# Designing a nanobody against a SAM domain-containing protein

An aspartate stands out among the lysines and hydrophobic side chains on one helical face of the target, a SAM domain-containing protein from Entelegynae spiders. All structures and outcomes here are computed, and none has been checked by experiment.

Target sequence: MTNKNCVSPANSNKDSDNSTNTNARPKLVFFWTNAEVLKWLRRHCEEYHTLYASLFLENDITGRSLLKMNDSTLERMGIKEKGHREVICTEILKLKLKSDILELKDLQKKKGEAL

Starting nanobody: QVQLVESGGGLVQAGGSLRLSCAASGSISSFNIMGWYRQAPGKERELVAAITSVGRIVYADSVKGRFTISRDNAKNTVYLQMNSLKPEDTAVYYCNFDQLDTSSDDDEFYDYWGKGTPVTVSS

Folding the sequences together gives this model.
Amino acid sequence: MTNKNCVSPANSNKDSDNSTNTNARPKLVFFWTNAEVLKWLRRHCEEYHTLYASLFLENDITGRSLLKMNDSTLERMGIKEKGHREVICTEILKLKLKSDILELKDLQKKKGEAL
Amino acid sequence: QVQLVESGGGLVQAGGSLRLSCAASGSISSFNIMGWYRQAPGKERELVAAITSVGRIVYADSVKGRFTISRDNAKNTVYLQMNSLKPEDTAVYYCNFDQLDTSSDDDEFYDYWGKGTPVTVSS
């Protein structure tokens, strides 16, 4: 089931990166650059990427910043539609949870390898 | 692949309580997120609560203090205890299971959705 404003893209094909190295974004969201945040927004909220990518760019929203955003910060940034902010907030909350899991997995792997 | 079985919805008067449950079966990864979303007629789907396999919990502001999410990892089952229900809690509640695929190096999440269970809170 998909939300009308945020759909998971059908992007199972990773072969779209033909000539350049697809050096994947950092696994941990905390280290994402603005470009990686915008790629995430496009993938998870394509309609809102179309509407708001310039605001994310102008405000240099990095992964660190994204993880701290809430309804109030989205409104101050210029997203005036309450319904749009609610959807974006939901996607940010989902991202926080995934980031926590990946961070824990990474820490467990490092304890097993580096020690 | 993962199958989800939801239960516990129904009709209840304002101020009442309901307990939703959702059991996941199939190919279960150790790293997953179970949660509840809801969608009222004419509104967008929203997150209600979610809990990771390691116990991290989030709630929507609208349900904090009234709803409690919990899980039983041995049964791969998530529960939503809904207390002090209000008419605005009326919606179809969907179980969501989102897991990390550890069979490849890509660390991709795949999600699965229940069919939804209607909850109606009458005044």

Residues are numbered sequentially along each chain, not by an antibody scheme. The aspartate is target Asp100, which begins in a salt bridge with nanobody Arg56. Each round mutates the template, meaning the best nanobody so far.

1. What does L100I do in CDR3, where Leu100 rests against target Leu102 and Lys105? Prediction: computed binding is about the same, and the template stays. Ile100 keeps target Lys105 and trades Leu102 for Ile101, suggesting that either hydrophobic shape fits this patch.

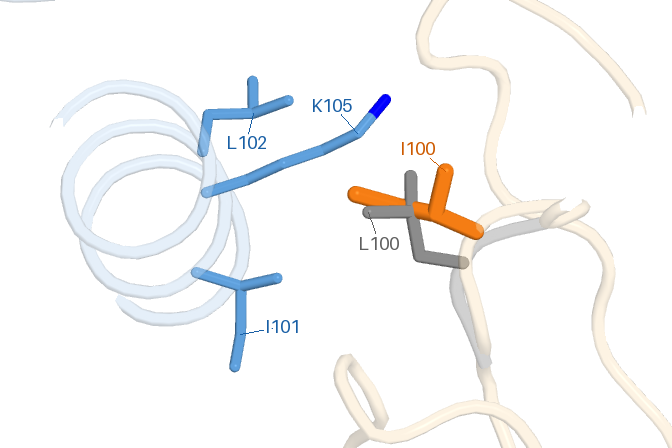
L100I beside target Ile101, Leu102 and Lys105, with the old side chain gray, the new one orange and target residues blue. Only one of the repeated predictions is pictured each time, with dashes for its possible hydrogen bonds; the discussion ignores those that don't recur across predictions.

2. In CDR3, Asp98 forms a salt bridge with target Lys98, while Asp111 has no steady partner. How does D98E/D111R fare? Prediction: it scores above the template and replaces it. Glu98 only grazes target Lys98, and Arg111 grazes target Asn11. Elsewhere, binder Arg56 settles against target Asp100, and binder Asp106 gains a backbone hydrogen bond to target Lys105. The benefit may be indirect, and neither mutation can be credited alone.

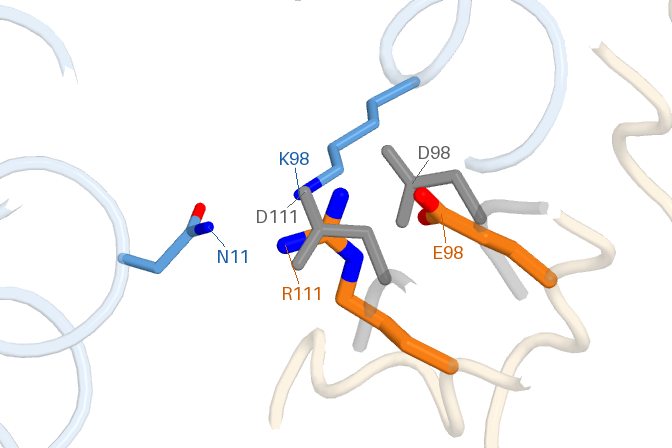
D98E/D111R with target Asn11 and Lys98.

3. What follows when F109A removes the CDR3 ring lying against target Lys98, Ile101 and Leu102? Prediction: computed binding goes down sharply. The nanobody cannot be placed reliably, probably because a methyl group covers too little of this largely hydrophobic surface.

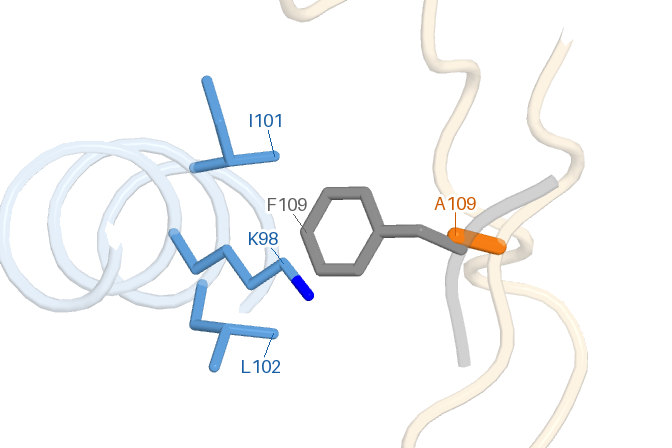
F109A laid onto the template's pose, with target Lys98, Ile101 and Leu102.

4. Val54 in CDR2 touches target Asp100 and Leu104, and Ser104 in CDR3 makes a backbone hydrogen bond to target Lys105. What comes of V54T/S104G? Prediction: the pair scores level with the template and is not kept. Thr54 hydrogen-bonds to target Asp100 while retaining Leu104, but Gly104 has no lasting contact. A gain and a loss may cancel, or both may be minor.

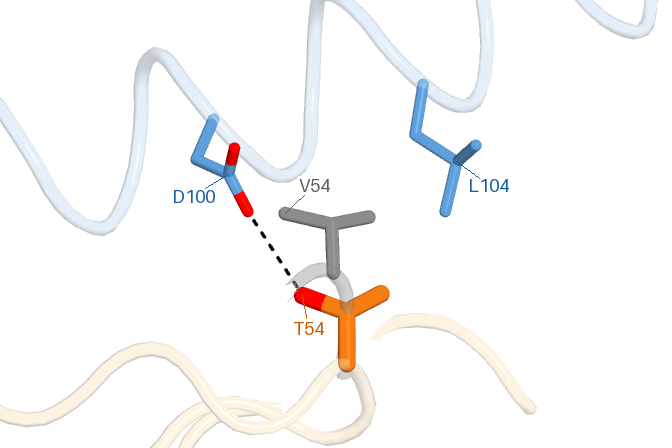
V54T with target Asp100 and Leu104.

5. How does CDR2 respond to T52M/V54Y, given that Thr52 touches target Leu97 and Val54 touches target Asp100 and Leu104? Prediction: the variant scores far below the template. The nanobody adopts a different pose in which neither new residue holds a contact. This loop may sit too close to the helix for the combined bulk.

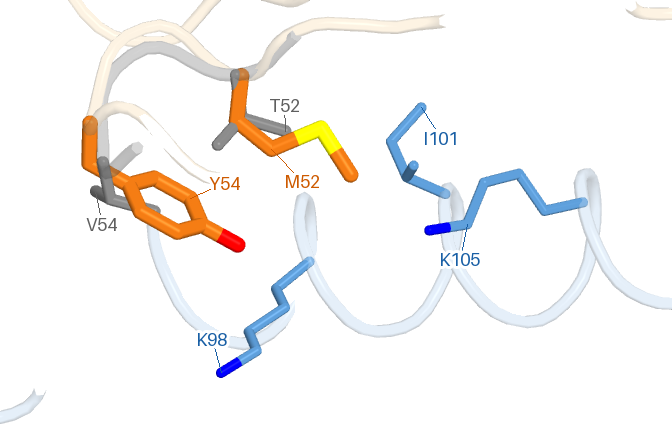
T52M/V54Y with target Lys98, Ile101 and Lys105, the old binder laid onto the new pose.

6. What is the effect of D106M, where CDR3's Asp106 has a backbone hydrogen bond to target Lys105? Prediction: computed binding hardly moves, so the template stands. Met106 finds no steady partner, while binder Trp113 picks up target Pro9. The aspartate and its bond appear dispensable here.

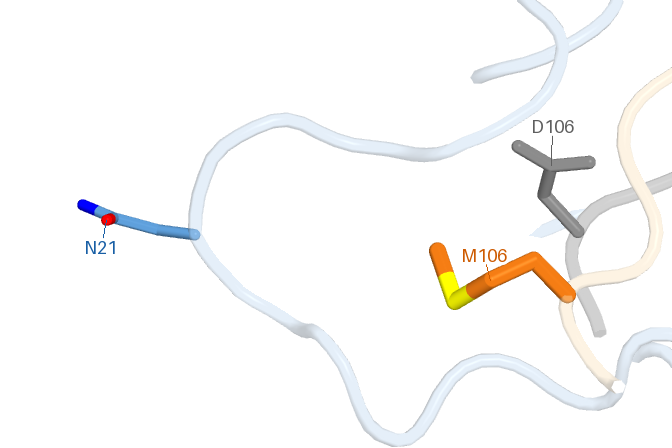
D106M with target Asn21.

7. Binder Leu100 now lies against target Ile101, Leu102 and Lys105. What happens when L100V shortens it? Prediction: modelled binding is essentially unchanged, and leucine stays. Val100 still reaches target Ile101 and Lys105. As in round 1, contact with target Leu102 from this position seems optional.

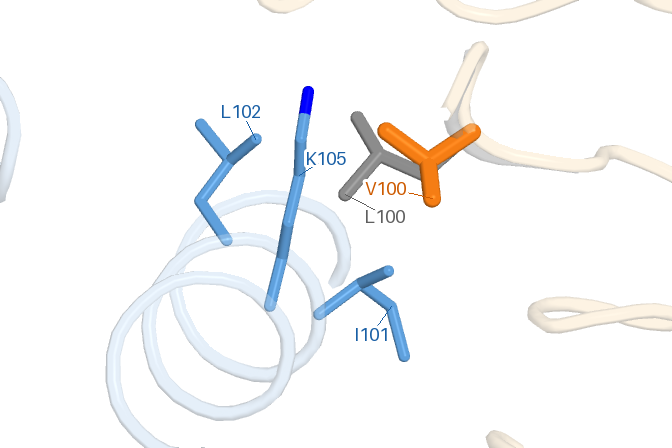
L100V with target Ile101, Leu102 and Lys105.

8. Ile33 in CDR1 touches target Leu97 and Ile101, and binder Phe109 covers target Lys98, Ile101 and Leu102. What does I33W/F109W bring? Prediction: computed binding goes down. The pose shifts, putting Trp33 on target Thr90 and Lys94, and Trp109 on target Leu97 and Lys98. Both positions leave target Ile101, perhaps because the larger rings cannot fit together where the old side chains sit.

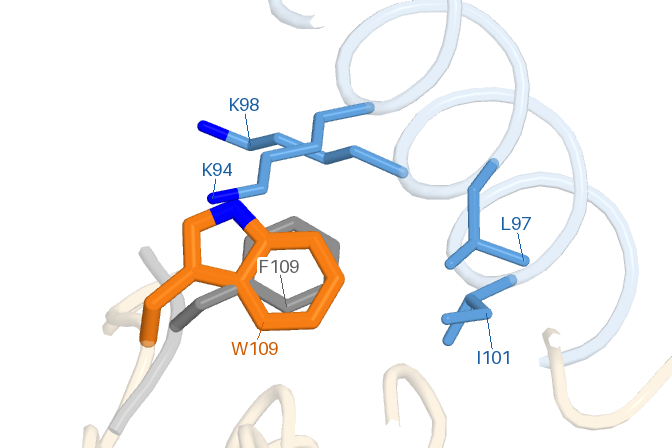
F109W with target Lys94, Leu97, Lys98 and Ile101, the old binder laid onto the new pose.

9. Arg56 in CDR2 pairs with target Asp100 but also sits near the like charge of target Lys96. What about R56I/F109L, which also replaces the ring on target Lys98, Ile101 and Leu102? Prediction: the pair is expected to weaken binding greatly. No dependable pose emerges. Losing the salt bridge is a plausible cause, though the two mutations are not separated.

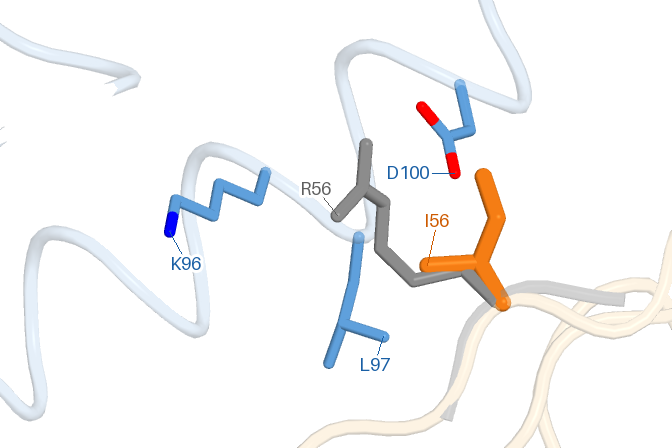
R56I laid onto the template's pose, with target Lys96, Leu97 and Asp100.

10. What does one more carbon do in V58L, where CDR2's Val58 sits on target Leu93 and Leu97? Prediction: modelled binding is much weaker. In a shifted pose, Leu58 touches target Cys89 and Leu93, and binder Arg56 no longer lies against target Asp100. Valine seems to fill a tight space where even a conservative enlargement displaces the loop.

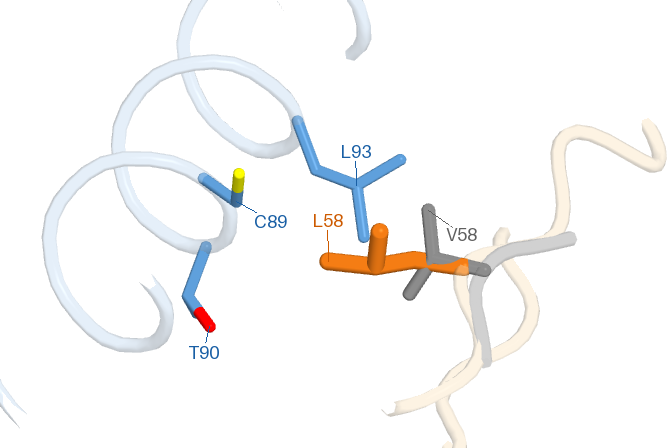
V58L with target Cys89, Thr90 and Leu93, the old binder laid onto the new pose.

11. Asp107 in CDR3 touches target Leu102 and forms a salt bridge with target Lys105. How does V58S/D107L do, changing both it and the valine on target Leu93 and Leu97? Prediction: it scores far below the template. The nanobody shifts, with Ser58 just brushing target Leu93 and Leu107 meeting target Lys98 and Leu102. Lost hydrophobic contact, the lost charge pair or both could be responsible.

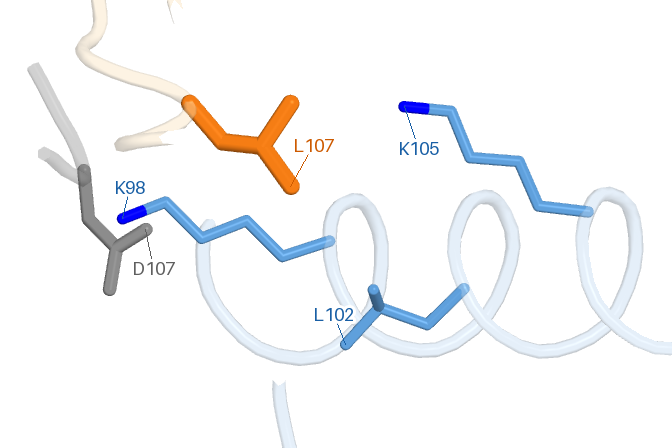
D107L with target Lys98, Leu102 and Lys105, the old binder laid onto the new pose.

12. Binder Ser104 has its backbone bond to target Lys105, and Phe109 its seat on target Lys98, Ile101 and Leu102. Where does S104G/F109L lead? Prediction: computed binding goes down steeply. In a different pose, Leu109 lands on target Leu93 and Lys94, and Gly104 has no stable contact. Glycine is tolerated in round 4, so its flexibility may become costly when the ring is also gone.

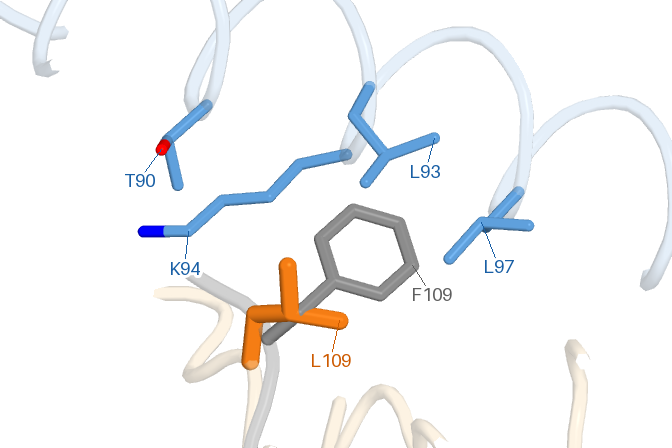
F109L with target Thr90, Leu93, Lys94 and Leu97, the old binder laid onto the new pose.

13. Tyr59 in CDR2 only skims target Leu93, while binder Phe109 contacts target Lys98, Ile101 and Leu102. What if Y59F/F109Y removes a hydroxyl from one and adds it to the other? Prediction: modelled binding is far weaker. There is no reliable pose to inspect. A hydroxyl could be costly to bury at binder position 109, but a structural role for Tyr59 is also possible.

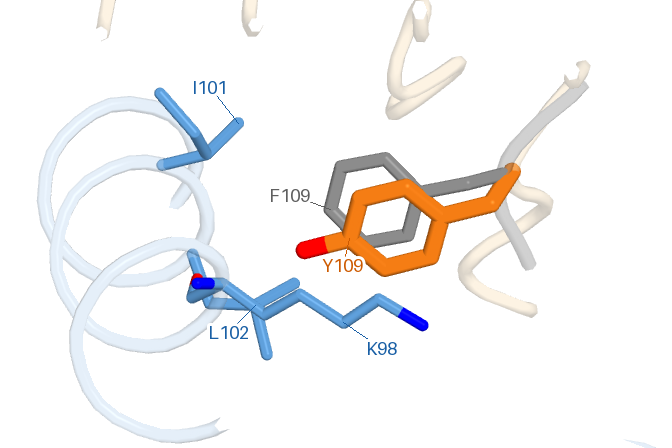
F109Y laid onto the template's pose, with target Lys98, Ile101 and Leu102.

14. What results from S104E/F109L, which replaces the serine bonded to target Lys105 and the ring on target Lys98, Ile101 and Leu102? Prediction: computed binding goes up, and this becomes the template. Glu104 lightly touches target Lys105, and Leu109 keeps target Lys98. Binder Thr52 gains a hydrogen bond to target Asp100, while binder Asp107 exchanges its salt bridge with target Lys105 for a backbone bond to target Lys98. Only position 104 differs from round 12, so glutamate outdoes glycine alongside Leu109, perhaps by restraining the loop or complementing the target's lysines.

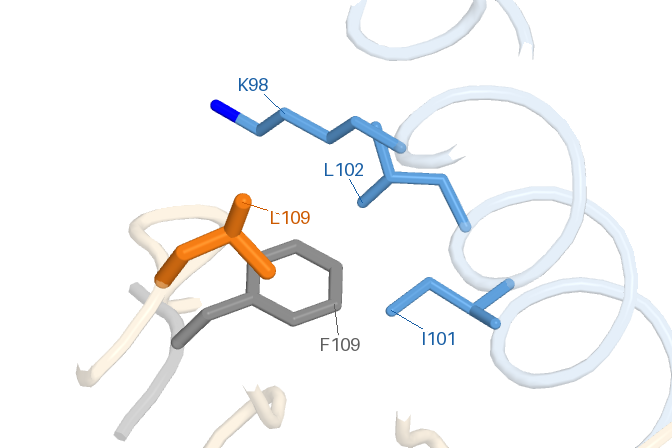
F109L with target Lys98, Ile101 and Leu102.

15. In CDR3, Thr102 has no steady contact and Glu104 merely brushes target Lys105. How does T102I/E104P compare? Prediction: it scores far below the template. The nanobody's placement becomes uncertain, which such sparse contacts do not explain. Proline may force an unsuitable backbone shape, although isoleucine could contribute.

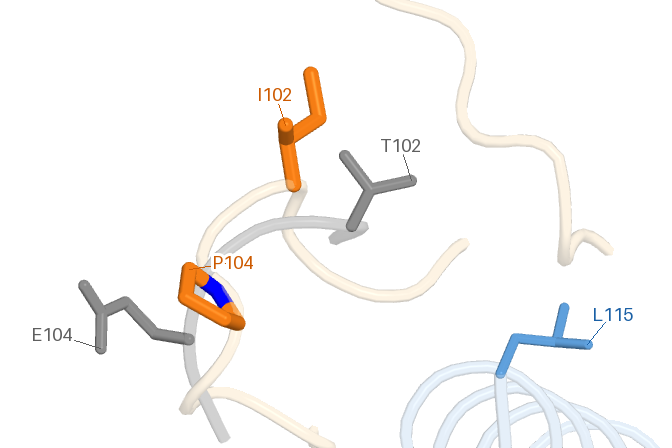
T102I/E104P with target Leu115.

16. What does V54S do in CDR2, where Val54 now touches only target Leu104? Prediction: this single mutation is expected to strengthen binding, and it joins the template. Ser54 gives up the leucine contact and hydrogen-bonds to target Asp100. Threonine makes that bond in round 4 without a net gain, so serine's smaller size or the different accompanying residues probably matter too.

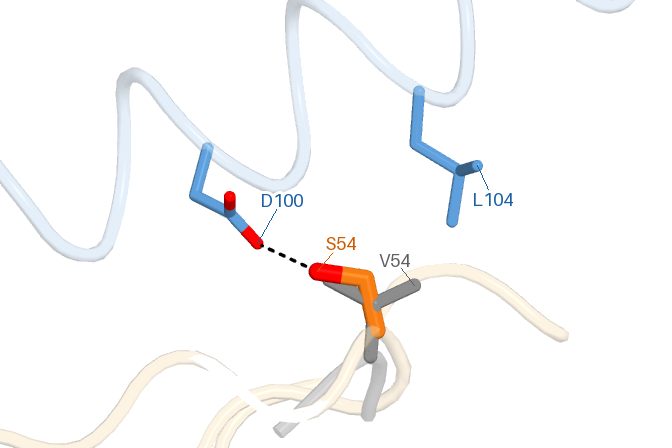
V54S with target Asp100 and Leu104.

17. Phe31 in CDR1 lies across target Leu104, Lys105 and Gln108, and binder Arg111 bonds backbone to backbone with target Asn13. What is the outcome of F31E/R111F? Prediction: computed binding goes down by a wide margin. No trustworthy pose is found. Replacing a well-packed ring with a carboxylate may be the cause, but the loss of arginine cannot be excluded.

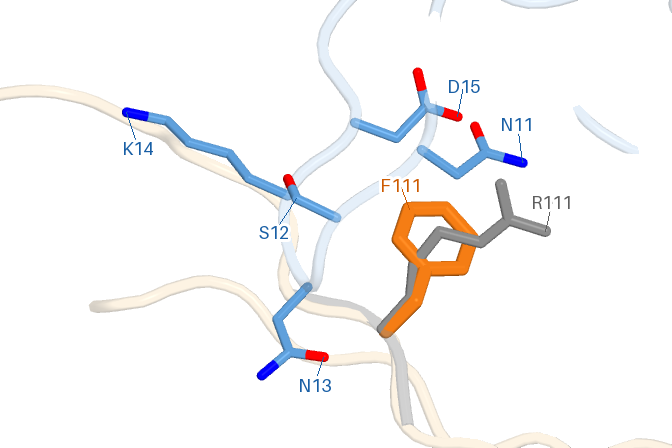
R111F laid onto the template's pose, with target Asn11 through Asp15.

18. Binder Leu109 touches target Lys98 and shares a backbone hydrogen bond with target Asp15, as Arg111 does with target Asn13. What happens when L109F/R111D restores the starting residues? Prediction: modelled binding is weaker. The pose shifts, and Phe109 regains target Ile101 and Leu102, while Asp111 only grazes target Ala10. Both backbone bonds disappear, which may outweigh the recovered packing.

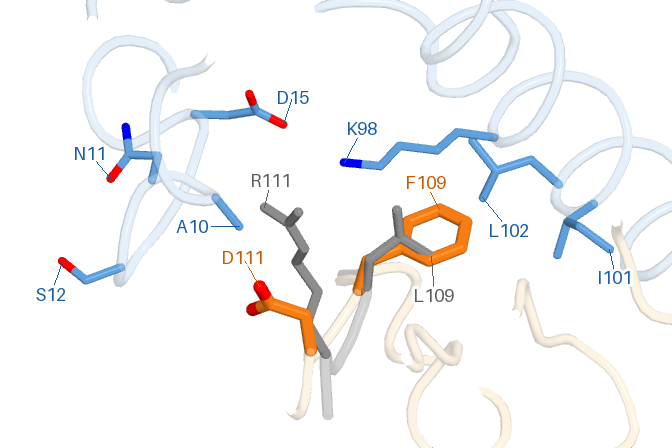
L109F/R111D with target Ala10, Asp15, Lys98, Ile101 and Leu102, the old binder laid onto the new pose.

19. Asn32 in CDR1 makes only glancing contact with target Ile101. What does N32L change? Prediction: the variant scores far below the template. It has no well-defined pose, and the old contact does not explain why. Asparagine may help shape the loop that presents binder Phe31 and Ile33.

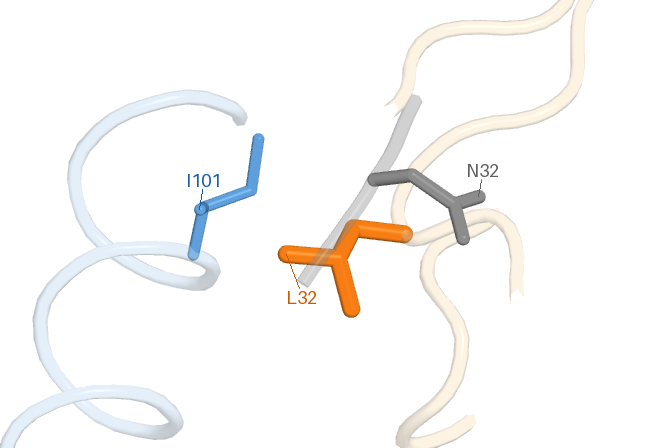
N32L laid onto the template's pose, with target Ile101.

The best design is the template from round 16, carrying V54S/D98E/S104E/F109L/D111R. Its interface is modelled with confidence, and its predicted binding is far stronger than that of the starting nanobody.

Final sequence: QVQLVESGGGLVQAGGSLRLSCAASGSISSFNIMGWYRQAPGKERELVAAITSSGRIVYADSVKGRFTISRDNAKNTVYLQMNSLKPEDTAVYYCNFEQLDTSEDDDELYRYWGKGTPVTVSS

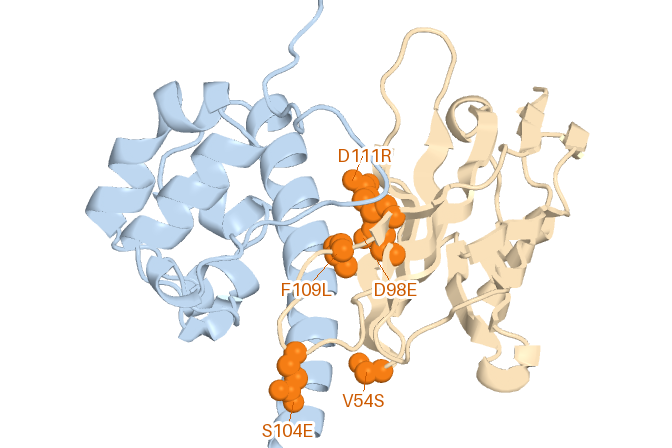
The final complex, with the target pale blue, the binder pale orange and side chains that differ from the start as orange spheres.

The predictions favor a binder that covers target Leu93, Leu97 and Ile101 with compact hydrophobic side chains, here Val58 and Ile33, and lays the Phe31 ring over target Leu104. Binder position 100 accepts leucine, isoleucine or valine. Around target Asp100, they favor the positive charge of binder Arg56 and the small hydroxyl side chains of Thr52 and Ser54.

In CDR3, the favored arrangement sets Asp107 against target Lys27 and Lys105, while the backbone at binder positions 109 and 111 pairs with target Asp15 and Asn13. Position 109 calls for a sizeable hydrophobic residue chosen in context, since leucine comes out ahead only alongside Glu104.

The predictions argue against alanine at binder position 109 and leucine at 58 or 32. With less certainty, because the mutations come in pairs, they also disfavor added bulk at 33, 52 and 54, proline at 104, and the loss of Phe31, Arg56 or Asp107.